# Reading antibody substitutions against the S4 domain protein YaaA

The surface this antibody Fv covers on YaaA, an S4 domain-containing protein from Paenibacillus, is made mostly of helices and loops. It offers a hydrophobic patch of leucine and isoleucine, several basic side chains, an aspartate, and a stretch of small residues leading to a methionine.

Target sequence: MKKILIHSGYIKLDQFLKLSDCVSTGGMAKALLQEGHVLVNGEMEERRGRKLYPGDQVEVKDEGVFEVEGGGVKE

Starting Fv: VH: EVQLVQSGAEVKKPGSSVKVSCKASGYTSTDPTMHWVRQAPGQGLEWIGEIMVDWDYPKYNQKFKDRATLTVDKSTSTAYMELSSLRSEDTAVYYCARHVDYEDDEVEQVWGQGTLVTVSS VL: DIQMTQSPSSVSASVGDRVTITCKASQSISIMLAWYQQKPGKSPKLLIMKANTLLSGVPSRFSDSGSGTDFTLTISSLQPEDFATYFCQQFVSIPFTFGGGTKVEIK

Here is the predicted structure of the unmutated complex.
Amino acid sequence: MKKILIHSGYIKLDQFLKLSDCVSTGGMAKALLQEGHVLVNGEMEERRGRKLYPGDQVEVKDEGVFEVEGGGVKE
Amino acid sequence: EVQLVQSGAEVKKPGSSVKVSCKASGYTSTDPTMHWVRQAPGQGLEWIGEIMVDWDYPKYNQKFKDRATLTVDKSTSTAYMELSSLRSEDTAVYYCARHVDYEDDEVEQVWGQGTLVTVSS
Amino acid sequence: DIQMTQSPSSVSASVGDRVTITCKASQSISIMLAWYQQKPGKSPKLLIMKANTLLSGVPSRFSDSGSGTDFTLTISSLQPEDFATYFCQQFVSIPFTFGGGTKVEIK
Repeated sequence: MKKILIHSGYIKLDQFLKLSDCVSTGGMAKALLQEGHVLVNGEMEERRGRKLYPGDQVEVKDEGVFEVEGGGVKE
Repeated sequence: EVQLVQSGAEVKKPGSSVKVSCKASGYTSTDPTMHWVRQAPGQGLEWIGEIMVDWDYPKYNQKFKDRATLTVDKSTSTAYMELSSLRSEDTAVYYCARHVDYEDDEVEQVWGQGTLVTVSS
Repeated sequence: DIQMTQSPSSVSASVGDRVTITCKASQSISIMLAWYQQKPGKSPKLLIMKANTLLSGVPSRFSDSGSGTDFTLTISSLQPEDFATYFCQQFVSIPFTFGGGTKVEIK
């Protein structure tokens, strides 16, 4: 399981898929989601704009499981 | 309406560096990736890299990985492309471009006006 | 890197002619191709993204076809304002490479 650090309070699912290198573009993310290849916390998600928060887990078919990690604000 | 305005033309000596700015104006909502592309005089287009603006996450064409640095300043909505160890072959017009996505509708690209960088001895 | 081979490198045609430009990828890119128009001294303009999707404000005389490795851009009835250089670009994997360009000259 890969942990993907974000420095904001949340990230949209399509941007997360790009940030985790599962897709190269937002259009590819949309296609992957519409094909039912993405689970968020064990449930199928089709919305590219789904907000993800630290601790959320994203499973991508043939890529694995990714966890959103809050590193947020540095001191 | 989104617009990209780039910094002015520069003349550089071999071995130096250049930093081109690209200021975005207008509202952008969903895929804030800034691309950088160059075009040598009379030649085709070459992709340098991209940066996910909100996450300061750059990806590079391997050809430029050791010399190019893409950064963003979110407070001024400005992206930067820095190219070091310049040579005459780096003489080109440098463009920034980004996707514009209006509420998950059709994606459009917006291009800056271009910045001529001339590298001469 | 995925190489994009574009042909012809130039074409001379008359107003009203049908112009066809081809772009060939060194490996499958599905439908993930864009076409650009560039006029002298100007930045490129995106015409078509994701094969056969015209962008807003692009004349209907522009169309493309193809998937996998072989793609074409067609201008069904060439107009004087279509005098430009055209590029294809793949957007499947970085680096997002361009074709070498096709200069369309009106005779």

All structures and binding changes here come from computation, and none has been measured. HC and LC mark the binder's heavy and light chains, each numbered sequentially rather than by an antibody scheme. Every variant is built on and compared with the baseline, meaning the best design up to that point.

In the starting model, CDR-H2 lies over target Gln15, Lys18, Leu19 and Asp21. CDR-H3 reaches target Arg48, while the light chain meets target Ser24 and Met28.

## HC Asp101 to Met and LC Phe96 to Leu

HC Asp101 in CDR-H3 forms a salt bridge with target Arg48, and LC Phe96 in CDR-L3 rests against target Ser24. If the binder takes on Met and Leu at these respective positions, its predicted engagement with the target stays about the same. Neither substitution is kept.

HC Met101 lies against target Arg48, LC Leu96 only grazes target Thr25, and HC Glu50 gains a salt bridge to target Lys18. Gains may offset losses, but the effects of the two substitutions cannot be separated.

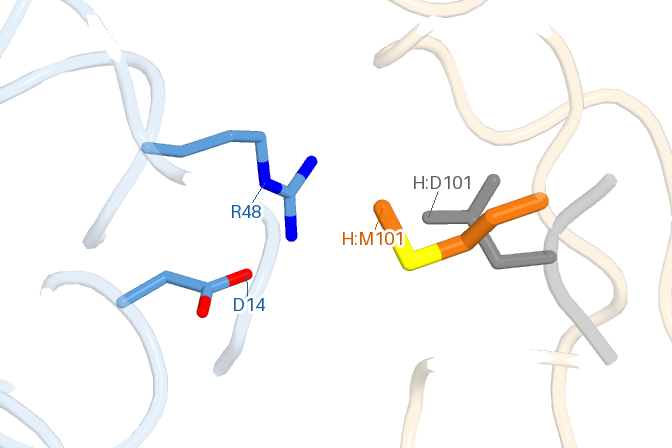
HC Asp101 to Met near target Asp14 and Arg48, with the old side chain gray, the new one orange and target residues blue. Dashes in these pictures mark polar contacts in a single prediction; some don't hold up in repeat predictions, and the text doesn't count them.

## HC Lys59 to Leu

HC Lys59 in CDR-H2 hydrogen bonds to the backbone of target Lys18 and pairs with the charge of target Asp21. Once Leu is introduced, the modelled interaction weakens, so Lys stays.

The leucine cannot be placed reliably. Its side chain has neither a charge nor a hydrogen bond donor, which probably accounts for the loss.

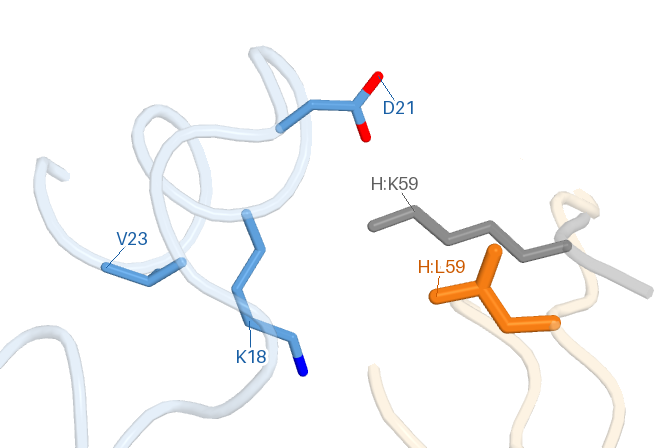
HC Lys59 to Leu beside target Lys18, Asp21 and Val23.

## HC Thr33 to Val and HC Lys59 to His

This variant puts Val in place of HC Thr33, a CDR-H1 hydrogen bond partner of target Lys18, and His in place of HC Lys59, which links target Lys18 and Asp21. The predicted call is reduced binding, and the baseline stands.

Neither new residue has a dependable pose. Valine lacks threonine's hydroxyl, and histidine is shorter than lysine and mostly neutral. Either change, or both, could be responsible.

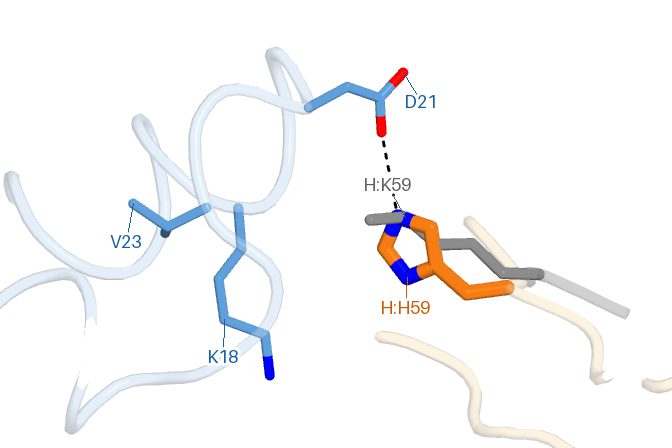
HC Lys59 to His with target Lys18, Asp21 and Val23.

## HC Met52 to Gln

HC Met52 in CDR-H2 nestles against target Gln15, Lys18 and Leu19. Gln at this position weakens predicted binding and is not carried forward.

The model leaves its contacts unresolved. Glutamine is about as long as methionine, so the likely problem is polarity: an amide is costly to bury against a helix face unless it finds hydrogen bond partners.

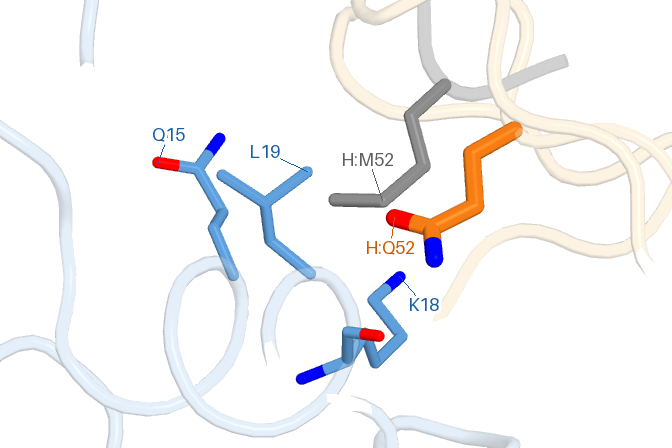
HC Met52 to Gln against target Gln15, Lys18 and Leu19.

## HC Ser29 to Leu

HC Ser29 in CDR-H1 has no lasting contact with the target. If the binder takes on Leu here, its engagement is expected to be impaired, so Ser remains.

There is no trustworthy pose for the leucine, and contacts do not explain the result. A bulkier residue might disturb the shape of the loop.

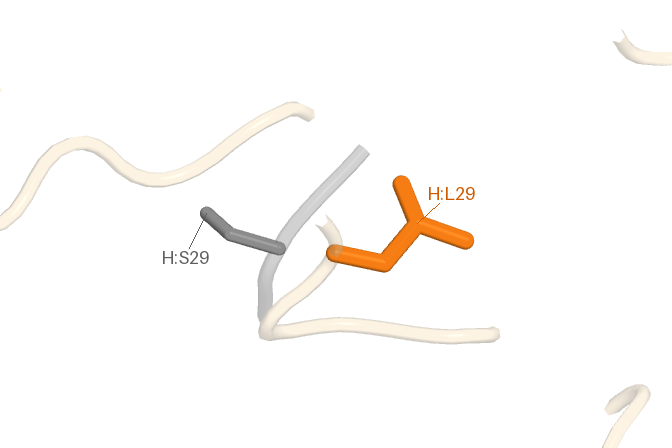
HC Ser29 to Leu, with no target residue near enough to draw.

## LC Lys50 to Ala

LC Lys50 in CDR-L2 only brushes target Gly27. Once it is trimmed to Ala, the computed interaction weakens, and the baseline keeps Lys.

The alanine's placement is uncertain, and so faint a contact hardly explains the loss. The lysine may instead help support neighbouring binder loops.

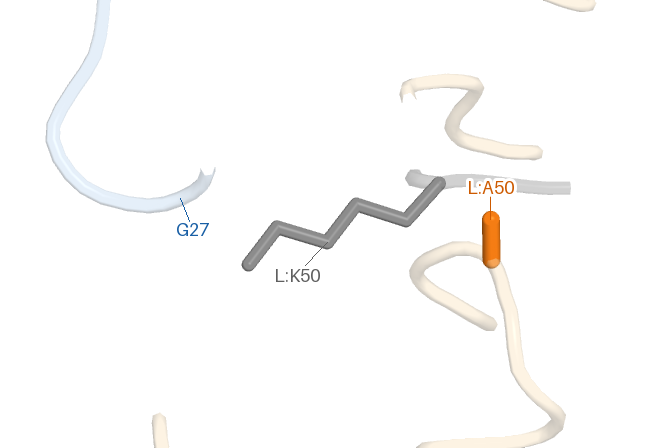
LC Lys50 to Ala near target Gly27.

## HC Pro32 to Ser and HC Tyr57 to Phe

HC Pro32 in CDR-H1 has no consistent target partner, while HC Tyr57 in CDR-H2 leans on target Leu19 and hydrogen bonds to target Asp21. With Ser and Phe in their places, the prediction is essentially unchanged binding. Neither is adopted.

HC Ser32 likewise finds no steady partner. HC Phe57 keeps the contact with target Leu19 but loses the hydrogen bond, and HC Asp31 gains a salt bridge to target Lys12. The ring may matter more than its hydroxyl, although compensation could hide a cost.

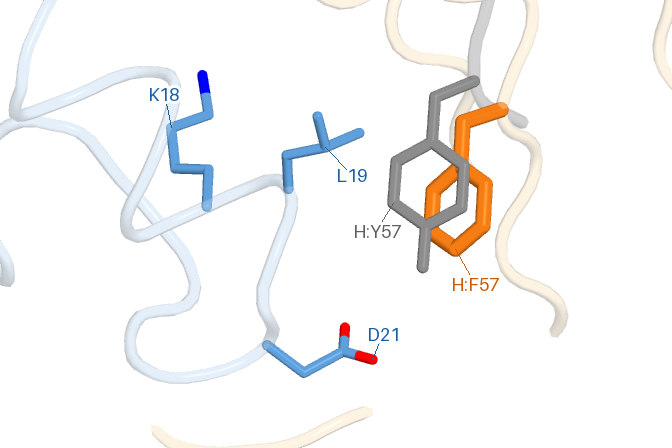
HC Tyr57 to Phe beside target Lys18, Leu19 and Asp21.

## HC Trp55 to Thr

HC Trp55 in CDR-H2 spreads across target His7, Ile11 and Leu19. Thr in its place lowers predicted binding, leaving the baseline as it is.

No clear pose emerges for the threonine. A small branched side chain presumably cannot cover the largely hydrophobic patch that the indole spans.

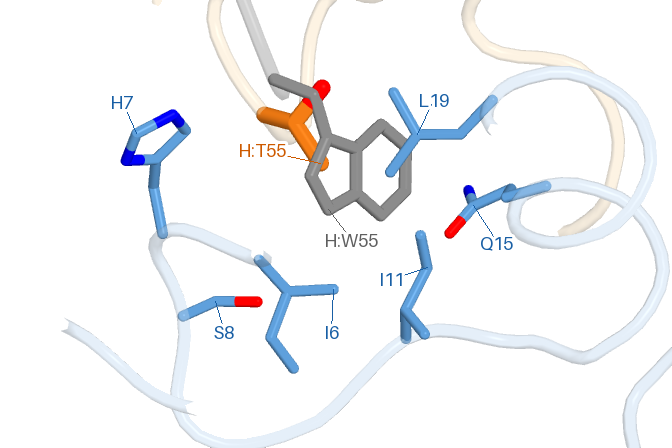
HC Trp55 to Thr with target Ile6, His7, Ser8, Ile11, Gln15 and Leu19.

## HC Trp55 to Ser

Here the same tryptophan, over target His7, Ile11 and Leu19, becomes serine. If the binder takes on this substitution, its engagement is predicted to suffer, so Trp is retained.

The serine's contacts cannot be assigned with confidence. Like threonine, it is small and polar, which supports the inference that this site needs a broad nonpolar surface.

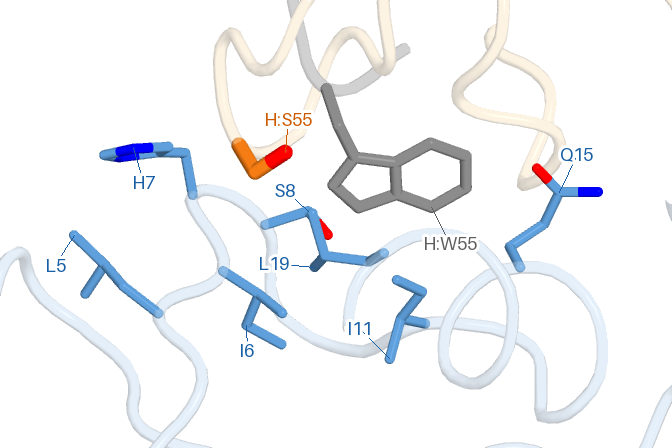
HC Trp55 to Ser amid target residues including Ile6, His7, Ile11 and Leu19.

## HC Lys59 to Tyr

HC Lys59 ties the backbone of target Lys18 to the side chain of target Asp21. Once Tyr is introduced, the modelled interaction weakens, and the variant is set aside.

The tyrosine has no settled position. It can donate a hydrogen bond, but like Leu and His it lacks a dependable positive charge, which looks like the common problem.

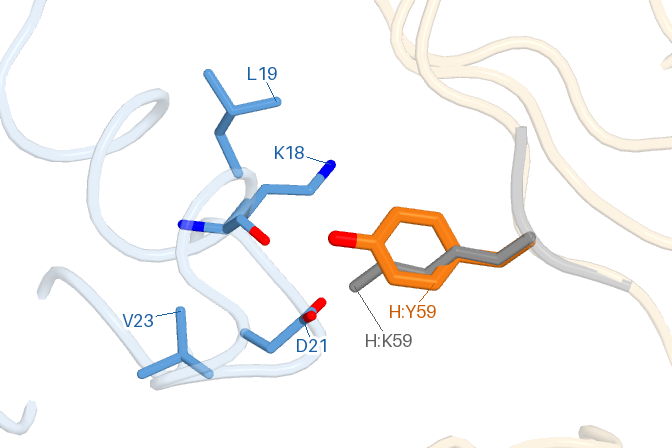
HC Lys59 to Tyr, laid onto the earlier design's pose, with target Lys18, Leu19, Asp21 and Val23.

## HC Asp31 to Leu

HC Asp31 in CDR-H1 makes glancing contact with target Gln15. For Leu here, the predicted call is no real change in binding, and the baseline keeps Asp.

The leucine makes no sustained contact with the target. It seems that little is given up and nothing useful added.

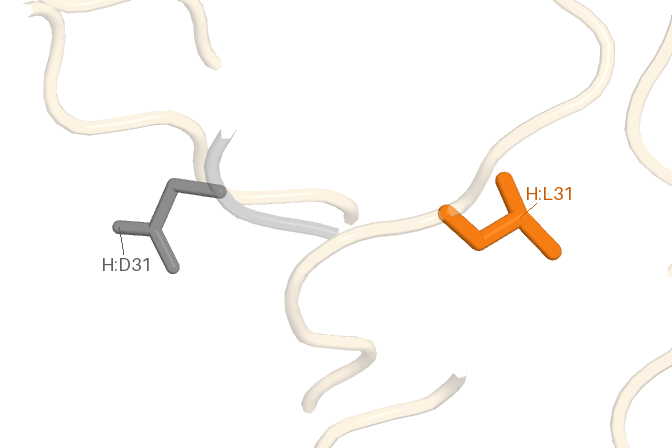
HC Asp31 to Leu, with the old binder laid onto the new pose and no target residue close enough to draw.

## HC Thr30 to His and HC Trp55 to Thr

HC Thr30 in CDR-H1 has no regular target contact, whereas HC Trp55 covers target His7, Ile11 and Leu19. His and Thr at these positions weaken computed binding, and both are dropped.

Neither can be positioned reliably. Since HC Trp55 to Thr is unfavorable alone, it could account for the result. HC His30 does not rescue it, and its own effect is unknown.

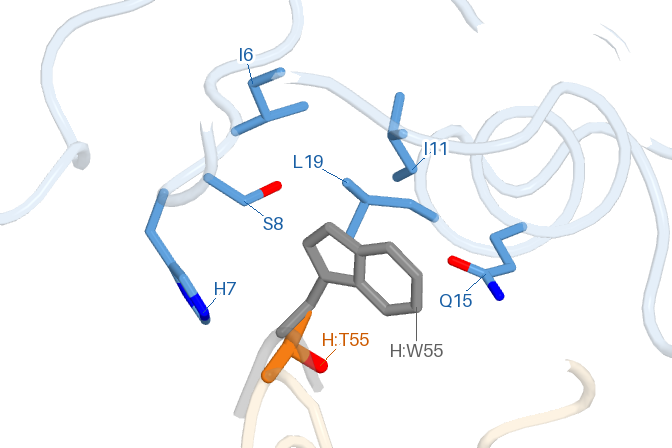
HC Trp55 to Thr facing target Ile6, His7, Ser8, Ile11, Gln15 and Leu19.

## HC Asp101 to Glu

HC Asp101 is the CDR-H3 salt bridge partner of target Arg48. If the binder takes on Glu here, its predicted engagement is greatly enhanced. This variant becomes the baseline.

HC Glu101 keeps the bridge to target Arg48. Elsewhere, HC Asp31 gains a salt bridge to target Lys12, and HC Trp55 loses its contact with target Leu19. The extra methylene may let the charges meet at a better geometry while the Fv settles a little differently. A poorly placed Asp would also fit the earlier tolerance of Met, though that variant carries a second substitution.

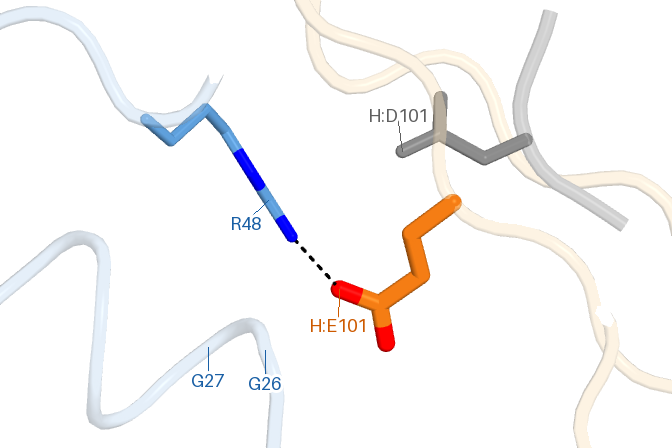
HC Asp101 to Glu near target Gly26, Gly27 and Arg48.

## HC Asp31 to Asn

In this baseline, HC Asp31 forms a salt bridge with target Lys12 and sits against target Gln15. Once Asn is introduced, the predicted interaction strengthens, and HC Asn31 joins HC Glu101 in the baseline.

The asparagine stays against target Gln15 but gives up the salt bridge, so contacts alone do not explain the gain. HC Glu103 also pairs with target Lys12, and a neutral amide may be cheaper to desolvate than a redundant acid. Leu also removes the charge, but in the earlier background it makes no steady contact and brings no benefit.

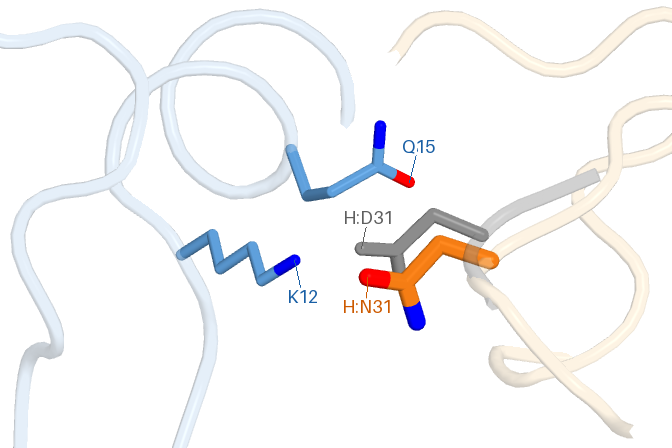
HC Asp31 to Asn beside target Lys12 and Gln15.

## HC Glu103 to Asp and LC Phe91 to His

HC Glu103 in CDR-H3 pairs with target Lys12 and touches target Gly49. LC Phe91 in CDR-L3 lies against target Thr25 and makes a backbone hydrogen bond with it. With Asp and His respectively, the predicted call is enhanced binding, and both enter the baseline.

The salt bridge and backbone hydrogen bond persist, while these residues' packing against target Gly49 and Thr25 disappears. Smaller side chains might relieve crowding, but the contacts show no clear cause, and neither substitution can be credited alone.

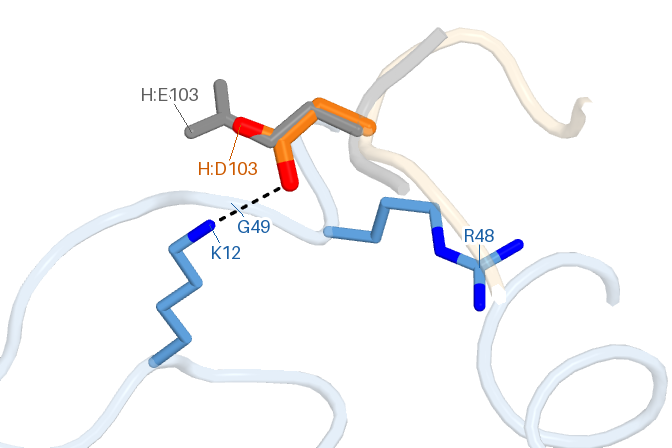
HC Glu103 to Asp with target Lys12, Arg48 and Gly49.

## HC Trp55 to Tyr

HC Trp55 now covers target Ile6, Ser8 and Ile11 and is back in contact with target Leu19. Tyr at this position weakens modelled binding, so Trp stays.

The tyrosine holds on to target Ile11 and Leu19 but no longer reaches Ile6 or Ser8. Taken with Thr and Ser, this suggests that aromatic character is not enough and that the breadth of the indole matters.

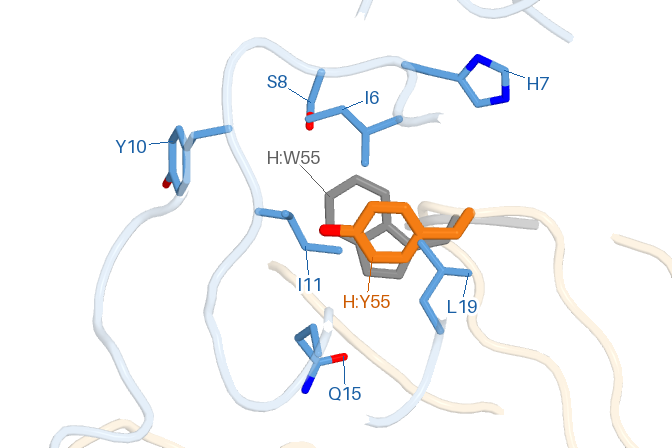
HC Trp55 to Tyr among target residues including Ile6, Ser8, Ile11 and Leu19.

## HC Met52 to Thr

HC Met52 rests on target Gln15 and Lys18 in the current baseline. If the binder takes on Thr, its engagement is expected to be severely impaired, and Met is kept.

The model gives the threonine no reliable placement. It is polar, like the glutamine tried earlier, and also short and branched, so it probably fills this space poorly.

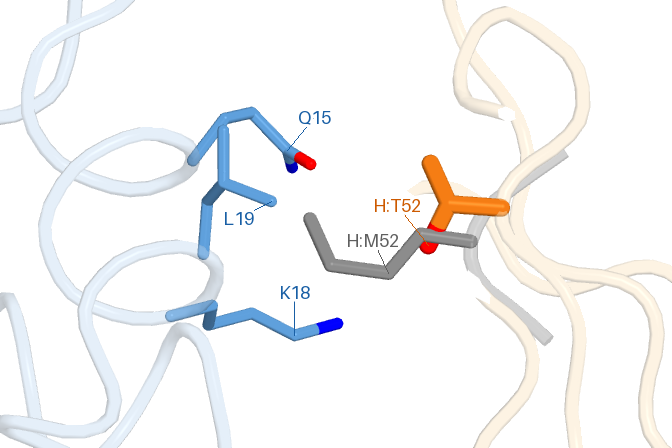
HC Met52 to Thr against target Gln15, Lys18 and Leu19.

## The resulting design and what YaaA wants

The best design carries HC Asp31 to Asn, HC Asp101 to Glu, HC Glu103 to Asp and LC Phe91 to His. It is predicted to bind far better than the start, and its interface is modelled with confidence.

Final Fv: VH: EVQLVQSGAEVKKPGSSVKVSCKASGYTSTNPTMHWVRQAPGQGLEWIGEIMVDWDYPKYNQKFKDRATLTVDKSTSTAYMELSSLRSEDTAVYYCARHVEYDDDEVEQVWGQGTLVTVSS VL: DIQMTQSPSSVSASVGDRVTITCKASQSISIMLAWYQQKPGKSPKLLIMKANTLLSGVPSRFSDSGSGTDFTLTISSLQPEDFATYFCQQHVSIPFTFGGGTKVEIK

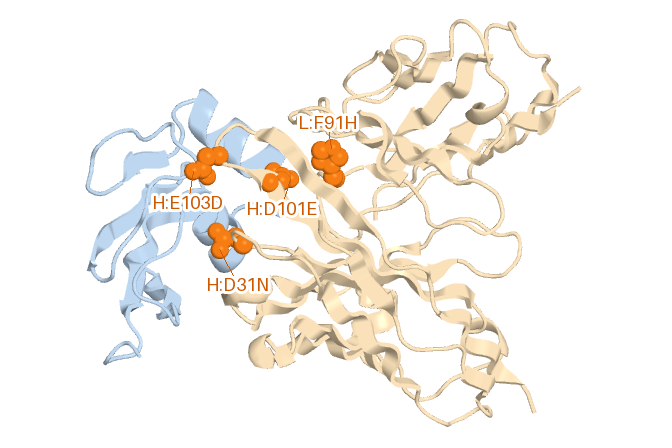
The whole final complex, with the target pale blue, the binder pale orange and side chains that differ from the start as orange spheres.

The predictions favor a CDR-H2 with a broad Trp at HC 55 over target Ile6, Ile11 and Leu19, a long nonpolar Met at HC 52 against target Gln15 and Lys18, and a positive Lys at HC 59 for target Asp21. An aromatic ring at HC 57 appears to suit target Leu19.

For the target's basic residues, they favor an acidic CDR-H3. Glu at HC 101, facing target Arg48, gives the clearest predicted gain. HC Asp103 pairs with target Lys12, and HC Asp105, never varied, bridges to target Lys30 and Arg48. In CDR-H1, neutral Asn is preferred over Asp at HC 31, and HC Thr33 hydrogen bonds to target Lys18. LC Met32, His91, Val92 and Phe96 cover the target stretch from Ser24 to Met28, though their individual contributions are not isolated.

The predictions argue against shrinking HC Trp55, putting a polar residue at HC 52 or removing the charge at HC 59. They also warn against treating residues with little target contact as free to change, since Leu at HC 29 and Ala at LC 50 both reduce predicted binding.